# Fitting a minibinder to a kinesin light chain

A surface that mixes aromatic rings, amides and charged groups poses a chemical problem: a partner must cover the nonpolar patches while compensating the polar groups for the water it displaces. Here that surface belongs to kinesin light chain from Rotaria, possibly a single domain of it, and the partner is a 63-residue minibinder.

Target sequence: MGDYSKALEFYEKSLKIKENALPSNHPSLANSYNNIGAVYNYMGDYSKALEFYEKSHKIYEKALPPNHPHLATSYNNIGQVYNNMGDYSKALEFYEKALSIWQKSLPPSHPHIQSVRNAIDNVRKKM

Starting binder: SERERLLAELRERVEELRREGRLAGLPPEFEEQVEAYRRRVEEGDDEFDEADYKGLLIFAASQ

Computed backbone of the complex, before any changes:
């Protein structure tokens, strides 16, 4: 497990501070939900990882333009959870959404584009 | 300062992960978060959420 429980403890403390100070649709709350989702994903609690990543995604959808790279980041993170669960059809779906946005919003040589292409290739090999 | 010490530890951990070729296994937003923290420390930003950055450091150390 490593120190994931400790990381989660601090991220949850941060979330409580933000919830008391910010409206429920504030992007800083989306950042907190994303961080918590990442910890759950690395702990192997994929149900909770998806719950928190989806909360984060809903805020970003409302706050950001449709081709904003943070929406691609959000799709990529959901894709990683599905890949870790072995749901390769859904992993591919979300990775391709991330790639589509990043191709429109980032230079072609950007590391995120190469990383998600590698993830897509790896998922396709497993299907 | 404590902010500066946390930043130094985090940057050292990022370099370790880079040398080990393990940055690709991290969430894509990770380096952006480290850079945002660096900027807040260097600019003397009063809006500091220490709990958030302690979470980030421990997460990085768990990789």
């Amino acid at each position: 497990m490593g120190d994931y429980s400790k990381a989660l403890e601090f991220y949850e403390k941060s979330l409580k501070i933000k919830e008391n100070a910010l409206p429920s649709n504030h992007p800083s709350l989306a950042n907190s939900y994303n961080n918590i989702g990442a910890v759950y994903n690395y702990m192997g609690d994929y149900s909770k990882a998806l719950e928190f990543y989806e909360k984060s995604h809903k805020i970003y959808e409302k706050a950001l333009p449709p081709n904003h790279p943070h929406l691609a980041t959000s799709y990529n993170n959901i894709g990683q959870v599905y890949n870790n669960m072995g749901d390769y059809s859904k992993a591919l779906e979300f990775y391709e959404k991330a790639l589509s946005i990043w191709q429109k919003s980032l230079p072609p040589s950007h590391p995120h584009i190469q990383s998600v292409r590698n993830a897509i290739d790896n998922v396709r090999k497993k299907m | 300062s404590e902010r500066e010490r946390l930043l130094a530890e985090l940057r050292e951990r990022v370099e370790e992960l880079r040398r080990e070729g393990r940055l690709a296994g991290l969430p894509p937003e990770f380096e952006e978060q480290v850079e945002a923290y660096r900027r807040r420390v260097e600019e003397g930003d009063d809006e500091f959420d220490e709990a958030d950055y302690k979470g980030l450091l421990i997460f990085a150390a768990s990789q």

All structures, and all verdicts on whether binding rises, falls or holds steady, come from computation rather than measurement. Each step makes replacements in the reference, the best binder so far.

## Helix 3 and its approach

Step 1, p.Asp49Arg, alters a loop residue that hydrogen-bonds to target Ser14. The variant is a poorer predicted binder. No reliable bound arrangement emerges, perhaps because a long cation suits the neighborhood of target Lys18 badly.

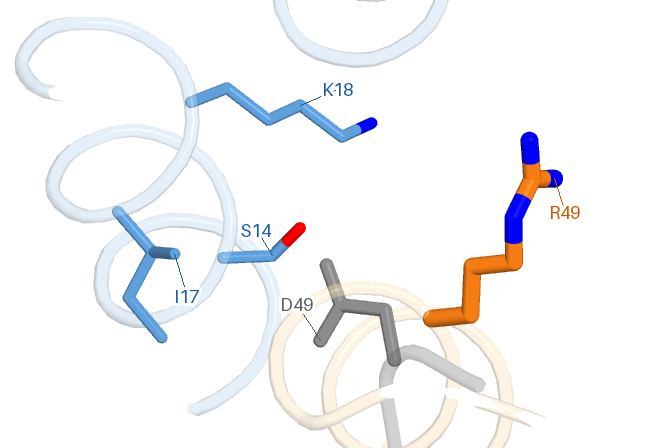
Position p.Asp49Arg beside target Ser14, Ile17 and Lys18, with the old side chain gray, the new one orange and target residues blue. Each close-up shows one of several predicted models, with close polar atoms joined by dashes; a bond that most other predictions lack is treated as absent in the text.

Step 2, p.Ile58Ala, shortens a helix 3 side chain lying against target Asp3, Lys6, Ala7 and Phe10. This is predicted to improve binding and becomes the reference. Alanine keeps the Lys6 and Ala7 contacts, while binder Ser62 gains a hydrogen bond to the target's Tyr4 backbone. Less bulk may let the helix settle more comfortably.

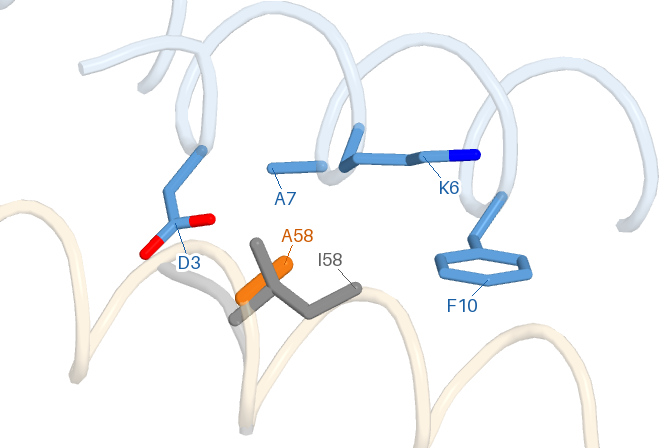
The site of p.Ile58Ala with target Asp3, Lys6, Ala7 and Phe10.

## Helix 2 and the preceding loop

In step 3, p.Gln33Leu removes a helix 2 amide that hydrogen-bonds to target Asn35. Expected affinity falls sharply, and the model cannot place the binder with confidence. Leucine is similar in size but cannot hydrogen-bond through its side chain, which probably leaves Asn35 unsatisfied.

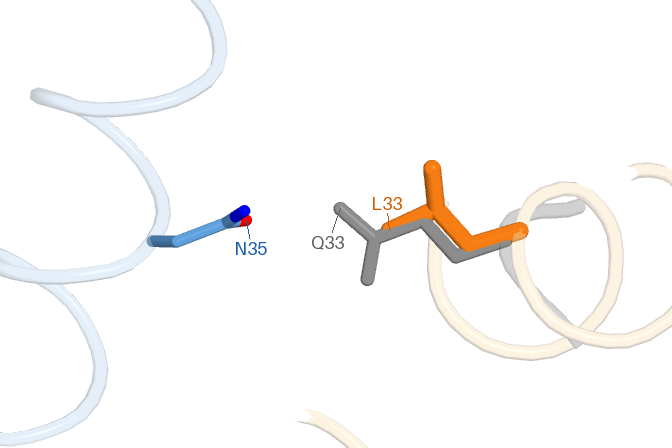
The p.Gln33Leu variant laid onto the earlier pose, near target Asn35.

Step 4, p.Pro28Ile, changes a loop residue resting on target Trp102 and His112. The variant outperforms the reference in silico and takes its place. Ile28 lies instead against target Tyr11, Asn35 and Ala38, and neighboring hydrogen bonds rearrange, with binder Glu29 losing those to target Asn34 and Asn77. Releasing the proline ring may let the loop find a closer nonpolar fit.

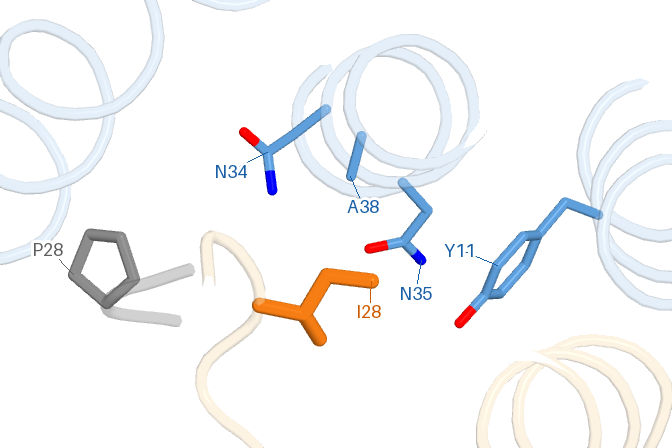
The old binder laid onto the new pose, showing p.Pro28Ile with target Tyr11, Asn34, Asn35 and Ala38.

Step 5, p.Glu29Arg, reverses the charge of a helix 2 residue now hydrogen-bonded to target Thr73 and His112. Predicted binding is essentially unchanged, so the reference stays. Arginine bonds to target Asn31, Tyr60 and His70, suggesting that this polar patch offers partners for either charge.

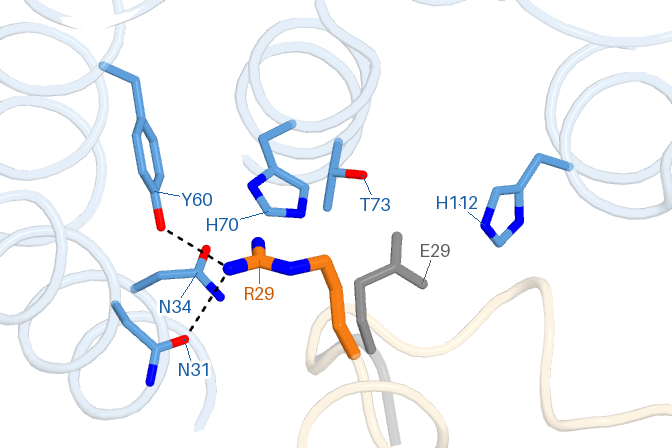
The site of p.Glu29Arg among target Asn31, Asn34, Tyr60, His70, Thr73 and His112.

Step 6 is p.Pro27Ser. This loop proline touches target Ala38, Tyr42 and Asn77, and its backbone hydrogen-bonds to Asn34 and Asn77. The replacement is predicted to impair binding severely, leaving no dependable pose. Serine presumably supplies neither the ring's nonpolar surface nor its backbone restraint.

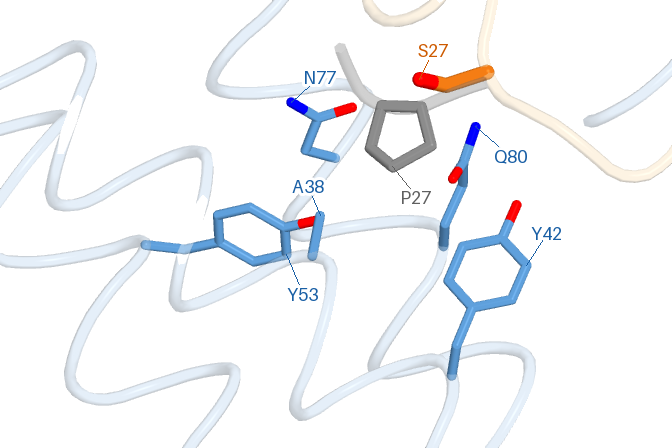
The site of p.Pro27Ser with target Ala38, Tyr42, Tyr53, Asn77 and Gln80.

## The loops and the adjoining helical faces

Step 7 combines p.Gly25Glu/p.Phe48Gln/p.Asp52Met. In the loops, the Gly25 backbone bonds to target Gln80 and Phe48 has no persistent contact; on helix 3, Asp52 bonds to target Ser14 and forms a salt bridge with Lys18. The combination is expected to enhance affinity and becomes the reference.

Met52 spreads across target Tyr11, Ser14, Ser32 and Asn35, the Glu25 backbone bonds to target Tyr42, and Gln48 grazes target Ile17 and Ala21. Binder Ile28 moves onto target Trp102 and His112. Methionine's flexible nonpolar chain may repay the lost salt bridge, but no single replacement can be credited.

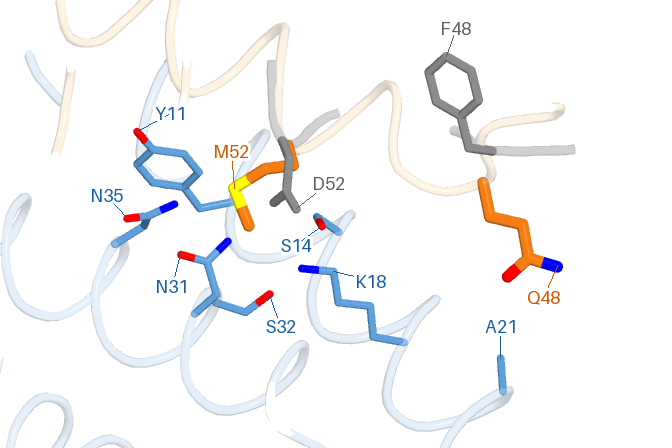
The sites of p.Asp52Met and p.Phe48Gln with target Tyr11, Ser14, Lys18, Ala21, Asn31, Ser32 and Asn35.

Step 8 introduces p.Leu7Ala/p.Arg40Lys/p.Ala51Leu, one replacement per helix. Only Ala51 has lasting contacts, with target Lys13 and Ser14. The result is a much poorer predicted binder. Leu51 keeps those partners, but hydrogen bonds from binder Glu29, Glu32 and Asp49 disappear, suggesting a disturbance across the interface.

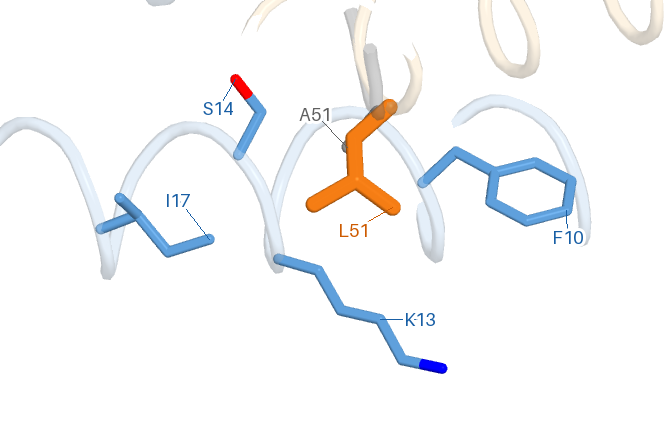
The site of p.Ala51Leu with target Phe10, Lys13, Ser14 and Ile17.

Step 9, p.Glu29Ala/p.Glu32Arg/p.Gln33Arg, alters three helix 2 residues that hydrogen-bond to the target: Glu29 to Asn34 and Asn77, Glu32 to His70, and Gln33 to Asn35. The variant underperforms badly in silico, with no convincing docked structure. Losing Gln33 could suffice, given step 3, although the other replacements may contribute.

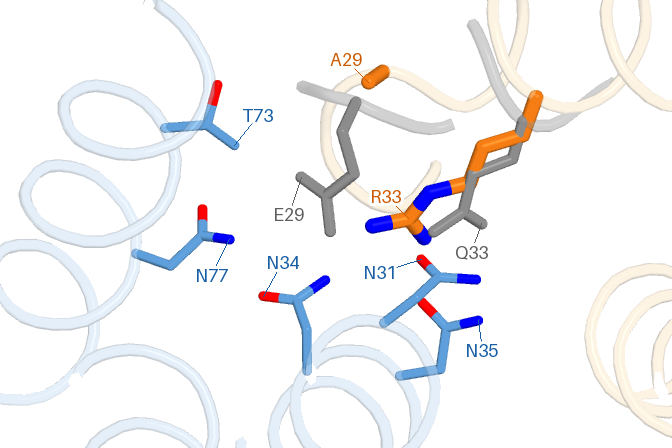
The variant laid onto the earlier pose, showing p.Gln33Arg and p.Glu29Ala with target Asn31, Asn34, Asn35, Thr73 and Asn77.

Step 10 tests p.Ala51Leu alone, at the contact with target Lys13 and Ser14. It is expected to reduce affinity, though less than the step 8 combination. Leucine additionally reaches target Phe10, but binder Glu25 and Ile28 lose their partners. Extra bulk here may shift the whole binder.

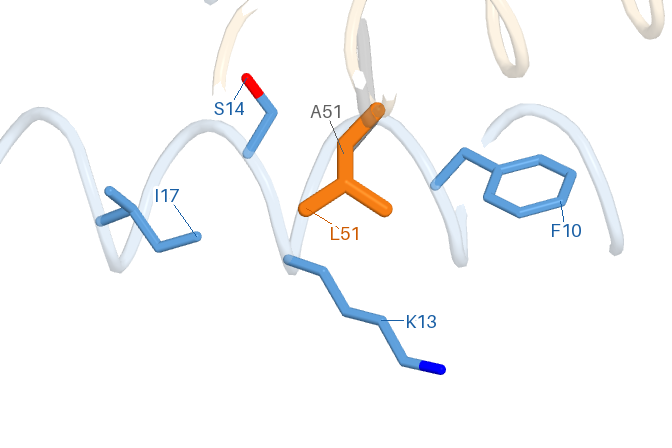
The single replacement p.Ala51Leu beside target Phe10, Lys13, Ser14 and Ile17.

Step 11 is p.Glu29His/p.Gln33Ile/p.Gly55Pro. Glu29 and Gln33 bond to the target's asparagines, while Gly55 in helix 3 brushes target Ala7, Phe10 and Tyr11. Predicted binding is heavily impaired, and the binder's placement becomes uncertain. Another nonpolar residue at 33 and a helix-distorting proline are both plausible causes.

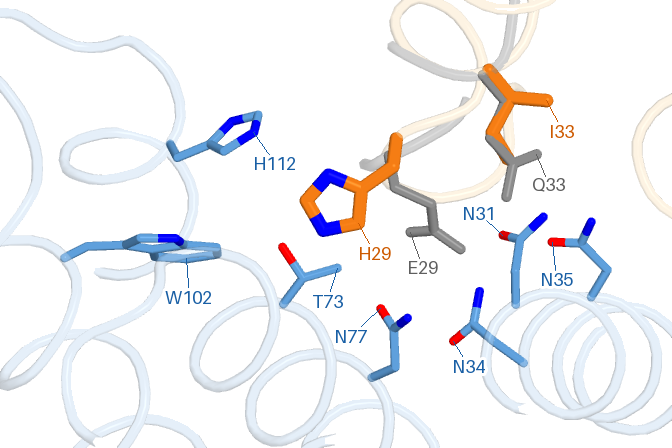
The variant laid onto the earlier pose, showing p.Glu29His and p.Gln33Ile with target Asn31, Asn34, Asn35, Thr73, Asn77, Trp102 and His112.

Step 12 isolates p.Arg40Lys, at a helix 2 position without sustained target contact. The variant performs about like the reference in silico and is not kept. Lysine preserves the charge and likewise stays clear of the target, making it an unlikely main cause in step 8.

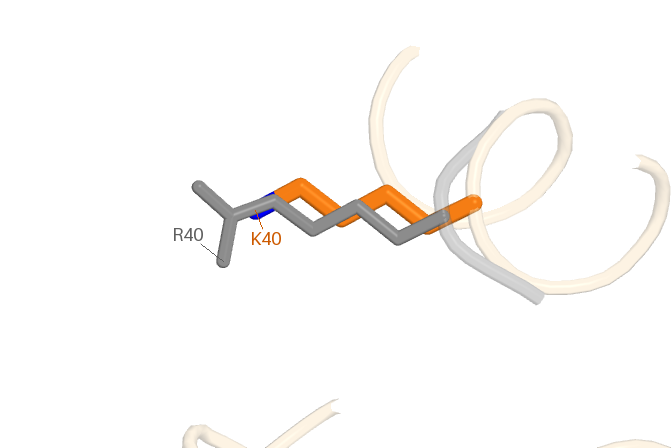
The site of p.Arg40Lys, with no target residue close enough to draw.

Step 13 combines p.Pro27Gln/p.Phe30His/p.Met52Glu. Pro27 rests on target Tyr42, Phe30 in helix 2 skims target Tyr11, and Met52 covers Tyr11 and its neighbors. This is a far poorer predicted binder, lacking a trustworthy pose. All three replacements make nonpolar positions polar, and step 6 suggests that losing the proline could be enough.

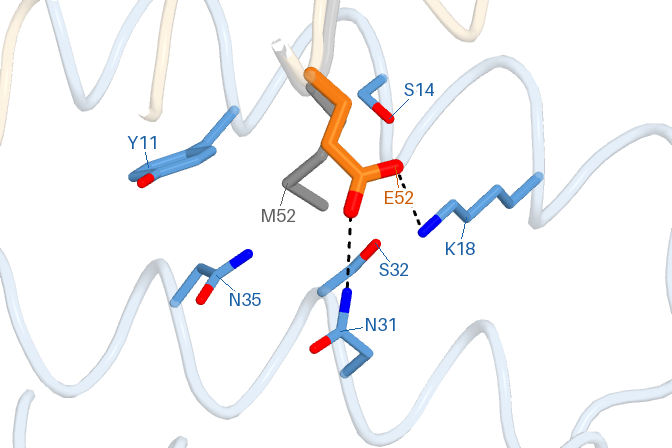
The site of p.Met52Glu with target Tyr11, Ser14, Lys18, Asn31, Ser32 and Asn35.

## Helix 1 and positions around the binding face

Step 14 makes p.Leu7Ala alone, in helix 1, where leucine has no regular target partner. It is predicted to impair binding. Alanine has no partner either, and the contacts do not explain the loss; weaker packing within the binder is one possibility.

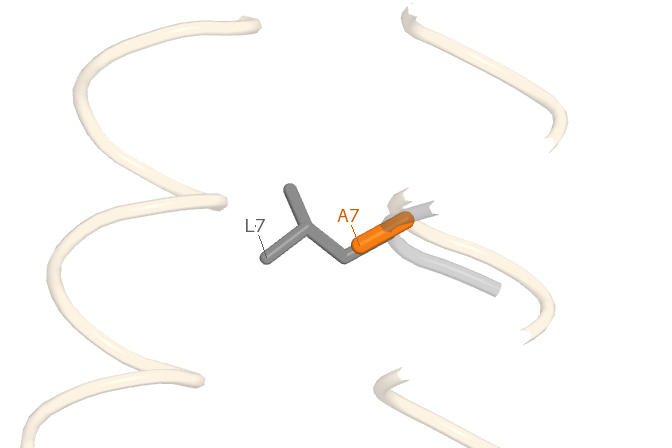
The site of p.Leu7Ala, with no target residue near enough to show.

Step 15, p.Leu26Phe, enlarges a loop residue in light contact with target Tyr42. The variant underperforms in silico. Phenylalanine finds no stable partner, the binder's Glu25 backbone switches from target Tyr42 to Gln80, and binder Ile28 leaves target Trp102 and His112. The ring seems to reshape the loop unfavorably.

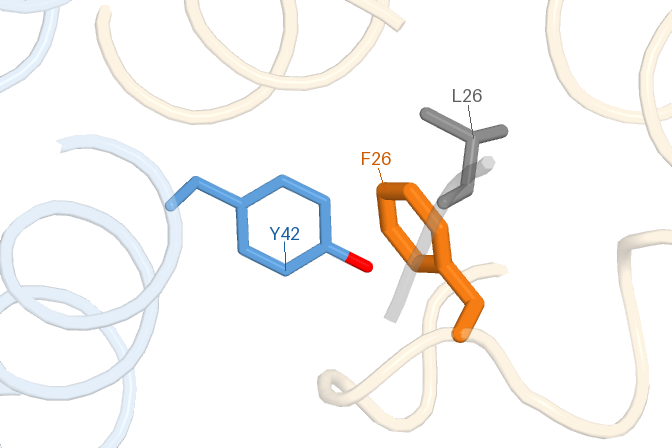
The site of p.Leu26Phe beside target Tyr42.

Step 16, p.Ala51Arg, returns to the methyl group against target Lys13 and Ser14. It is expected to reduce affinity greatly, and no credible complex forms in the model. As with leucine, crowding is a likely cause, perhaps compounded by repulsion from Lys13.

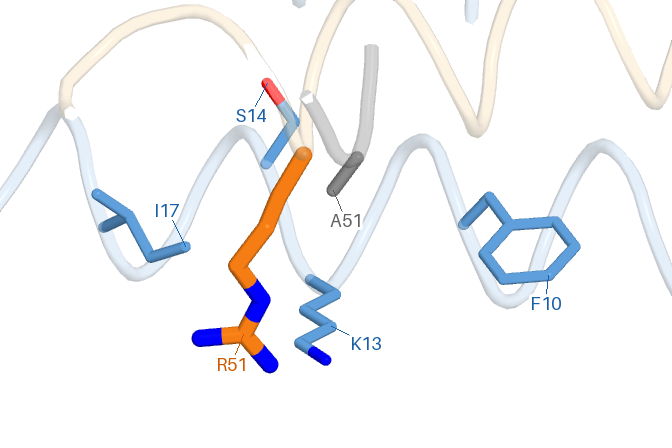
The p.Ala51Arg variant laid onto the earlier pose, with target Phe10, Lys13, Ser14 and Ile17.

Step 17, p.Ala36Glu, adds a charge to helix 2 where alanine makes no consistent target contact. Predicted binding holds roughly steady, and the reference stands. Glutamate also leaves the target untouched, probably remaining solvated.

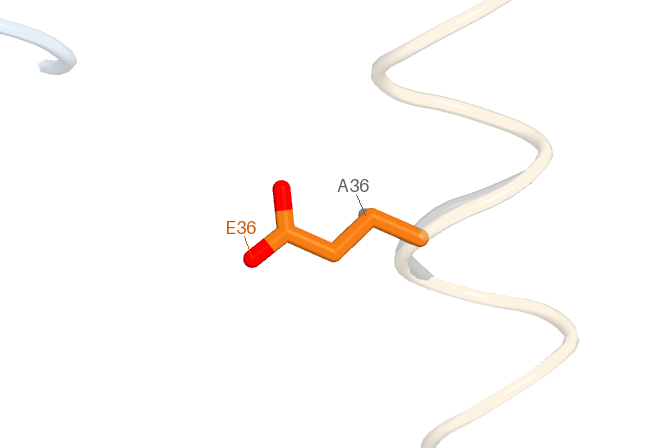
The site of p.Ala36Glu, with no target residue within drawing range.

Step 18 combines p.Gln33Glu/p.Met52Asp/p.Lys54Phe. Gln33 bonds to target Asn35, Met52 covers the patch around target Tyr11, and Lys54 in helix 3 leans on target Phe10. The variant is a poorer predicted binder. Glu33 bonds to target Asn31 instead, Asp52 regains target Ser14 and Lys18, and Phe54 keeps the Phe10 contact. Losing the Asn35 bond or methionine's coverage may be responsible, but these effects cannot be separated.

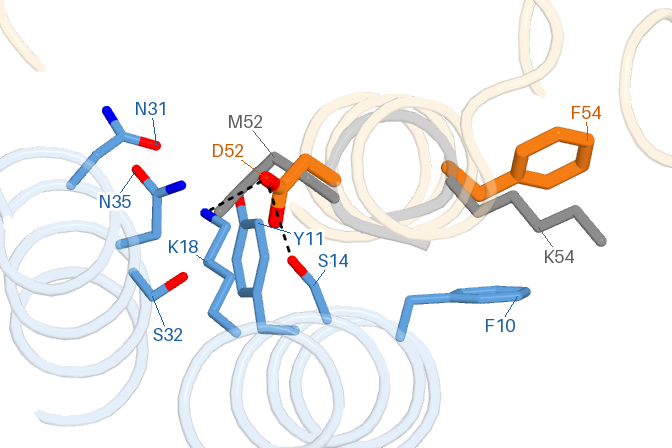
The sites of p.Met52Asp and p.Lys54Phe with target Phe10, Tyr11, Ser14, Lys18, Asn31, Ser32 and Asn35.

## The complete interface

The best design is the step 7 reference, carrying p.Gly25Glu/p.Pro28Ile/p.Phe48Gln/p.Asp52Met/p.Ile58Ala. It is a far better predicted binder than the starting design, and its interface is modelled with confidence.

Final binder: SERERLLAELRERVEELRREGRLAELPIEFEEQVEAYRRRVEEGDDEQDEAMYKGLLAFAASQ

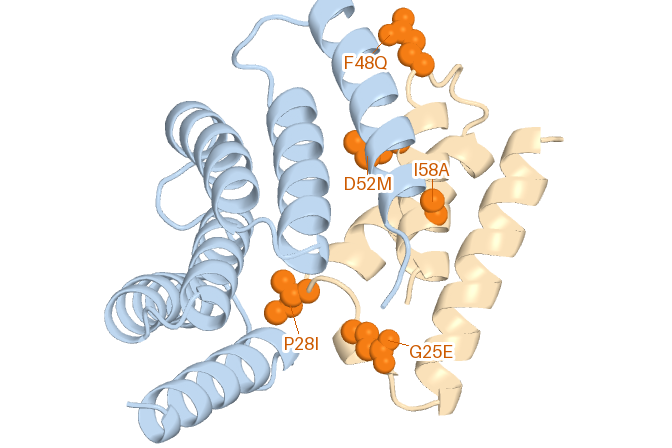
The whole final complex, with the target pale blue, the binder pale orange and side chains that differ from the start as orange spheres.

The predictions favor a binder that offers nonpolar contact from its loop, hydrogen bonds from helix 2 and a close fit along helix 3. In the loop, they favor proline at 27 against target Tyr42, isoleucine at 28 and leucine over phenylalanine at 26. On helix 2, glutamine at 33 pairs with target Asn35, while position 29 accepts either glutamate or arginine.

Along helix 3, the preference is for small side chains at 51 and 58, with Asp49 just ahead of the helix pairing with target Ser14 and Lys18. Methionine at 52 belongs to the favored combination, though its own contribution is unproven. Binder Phe59 contacts target Tyr4, Ala7, Ala38, Val39 and Tyr42, but is never varied.

The predictions argue against arginine at 49, bulk at 51, a nonpolar residue at 33, loss of the proline at 27 and trimming Leu7, even though that leucine makes no steady contact with the target.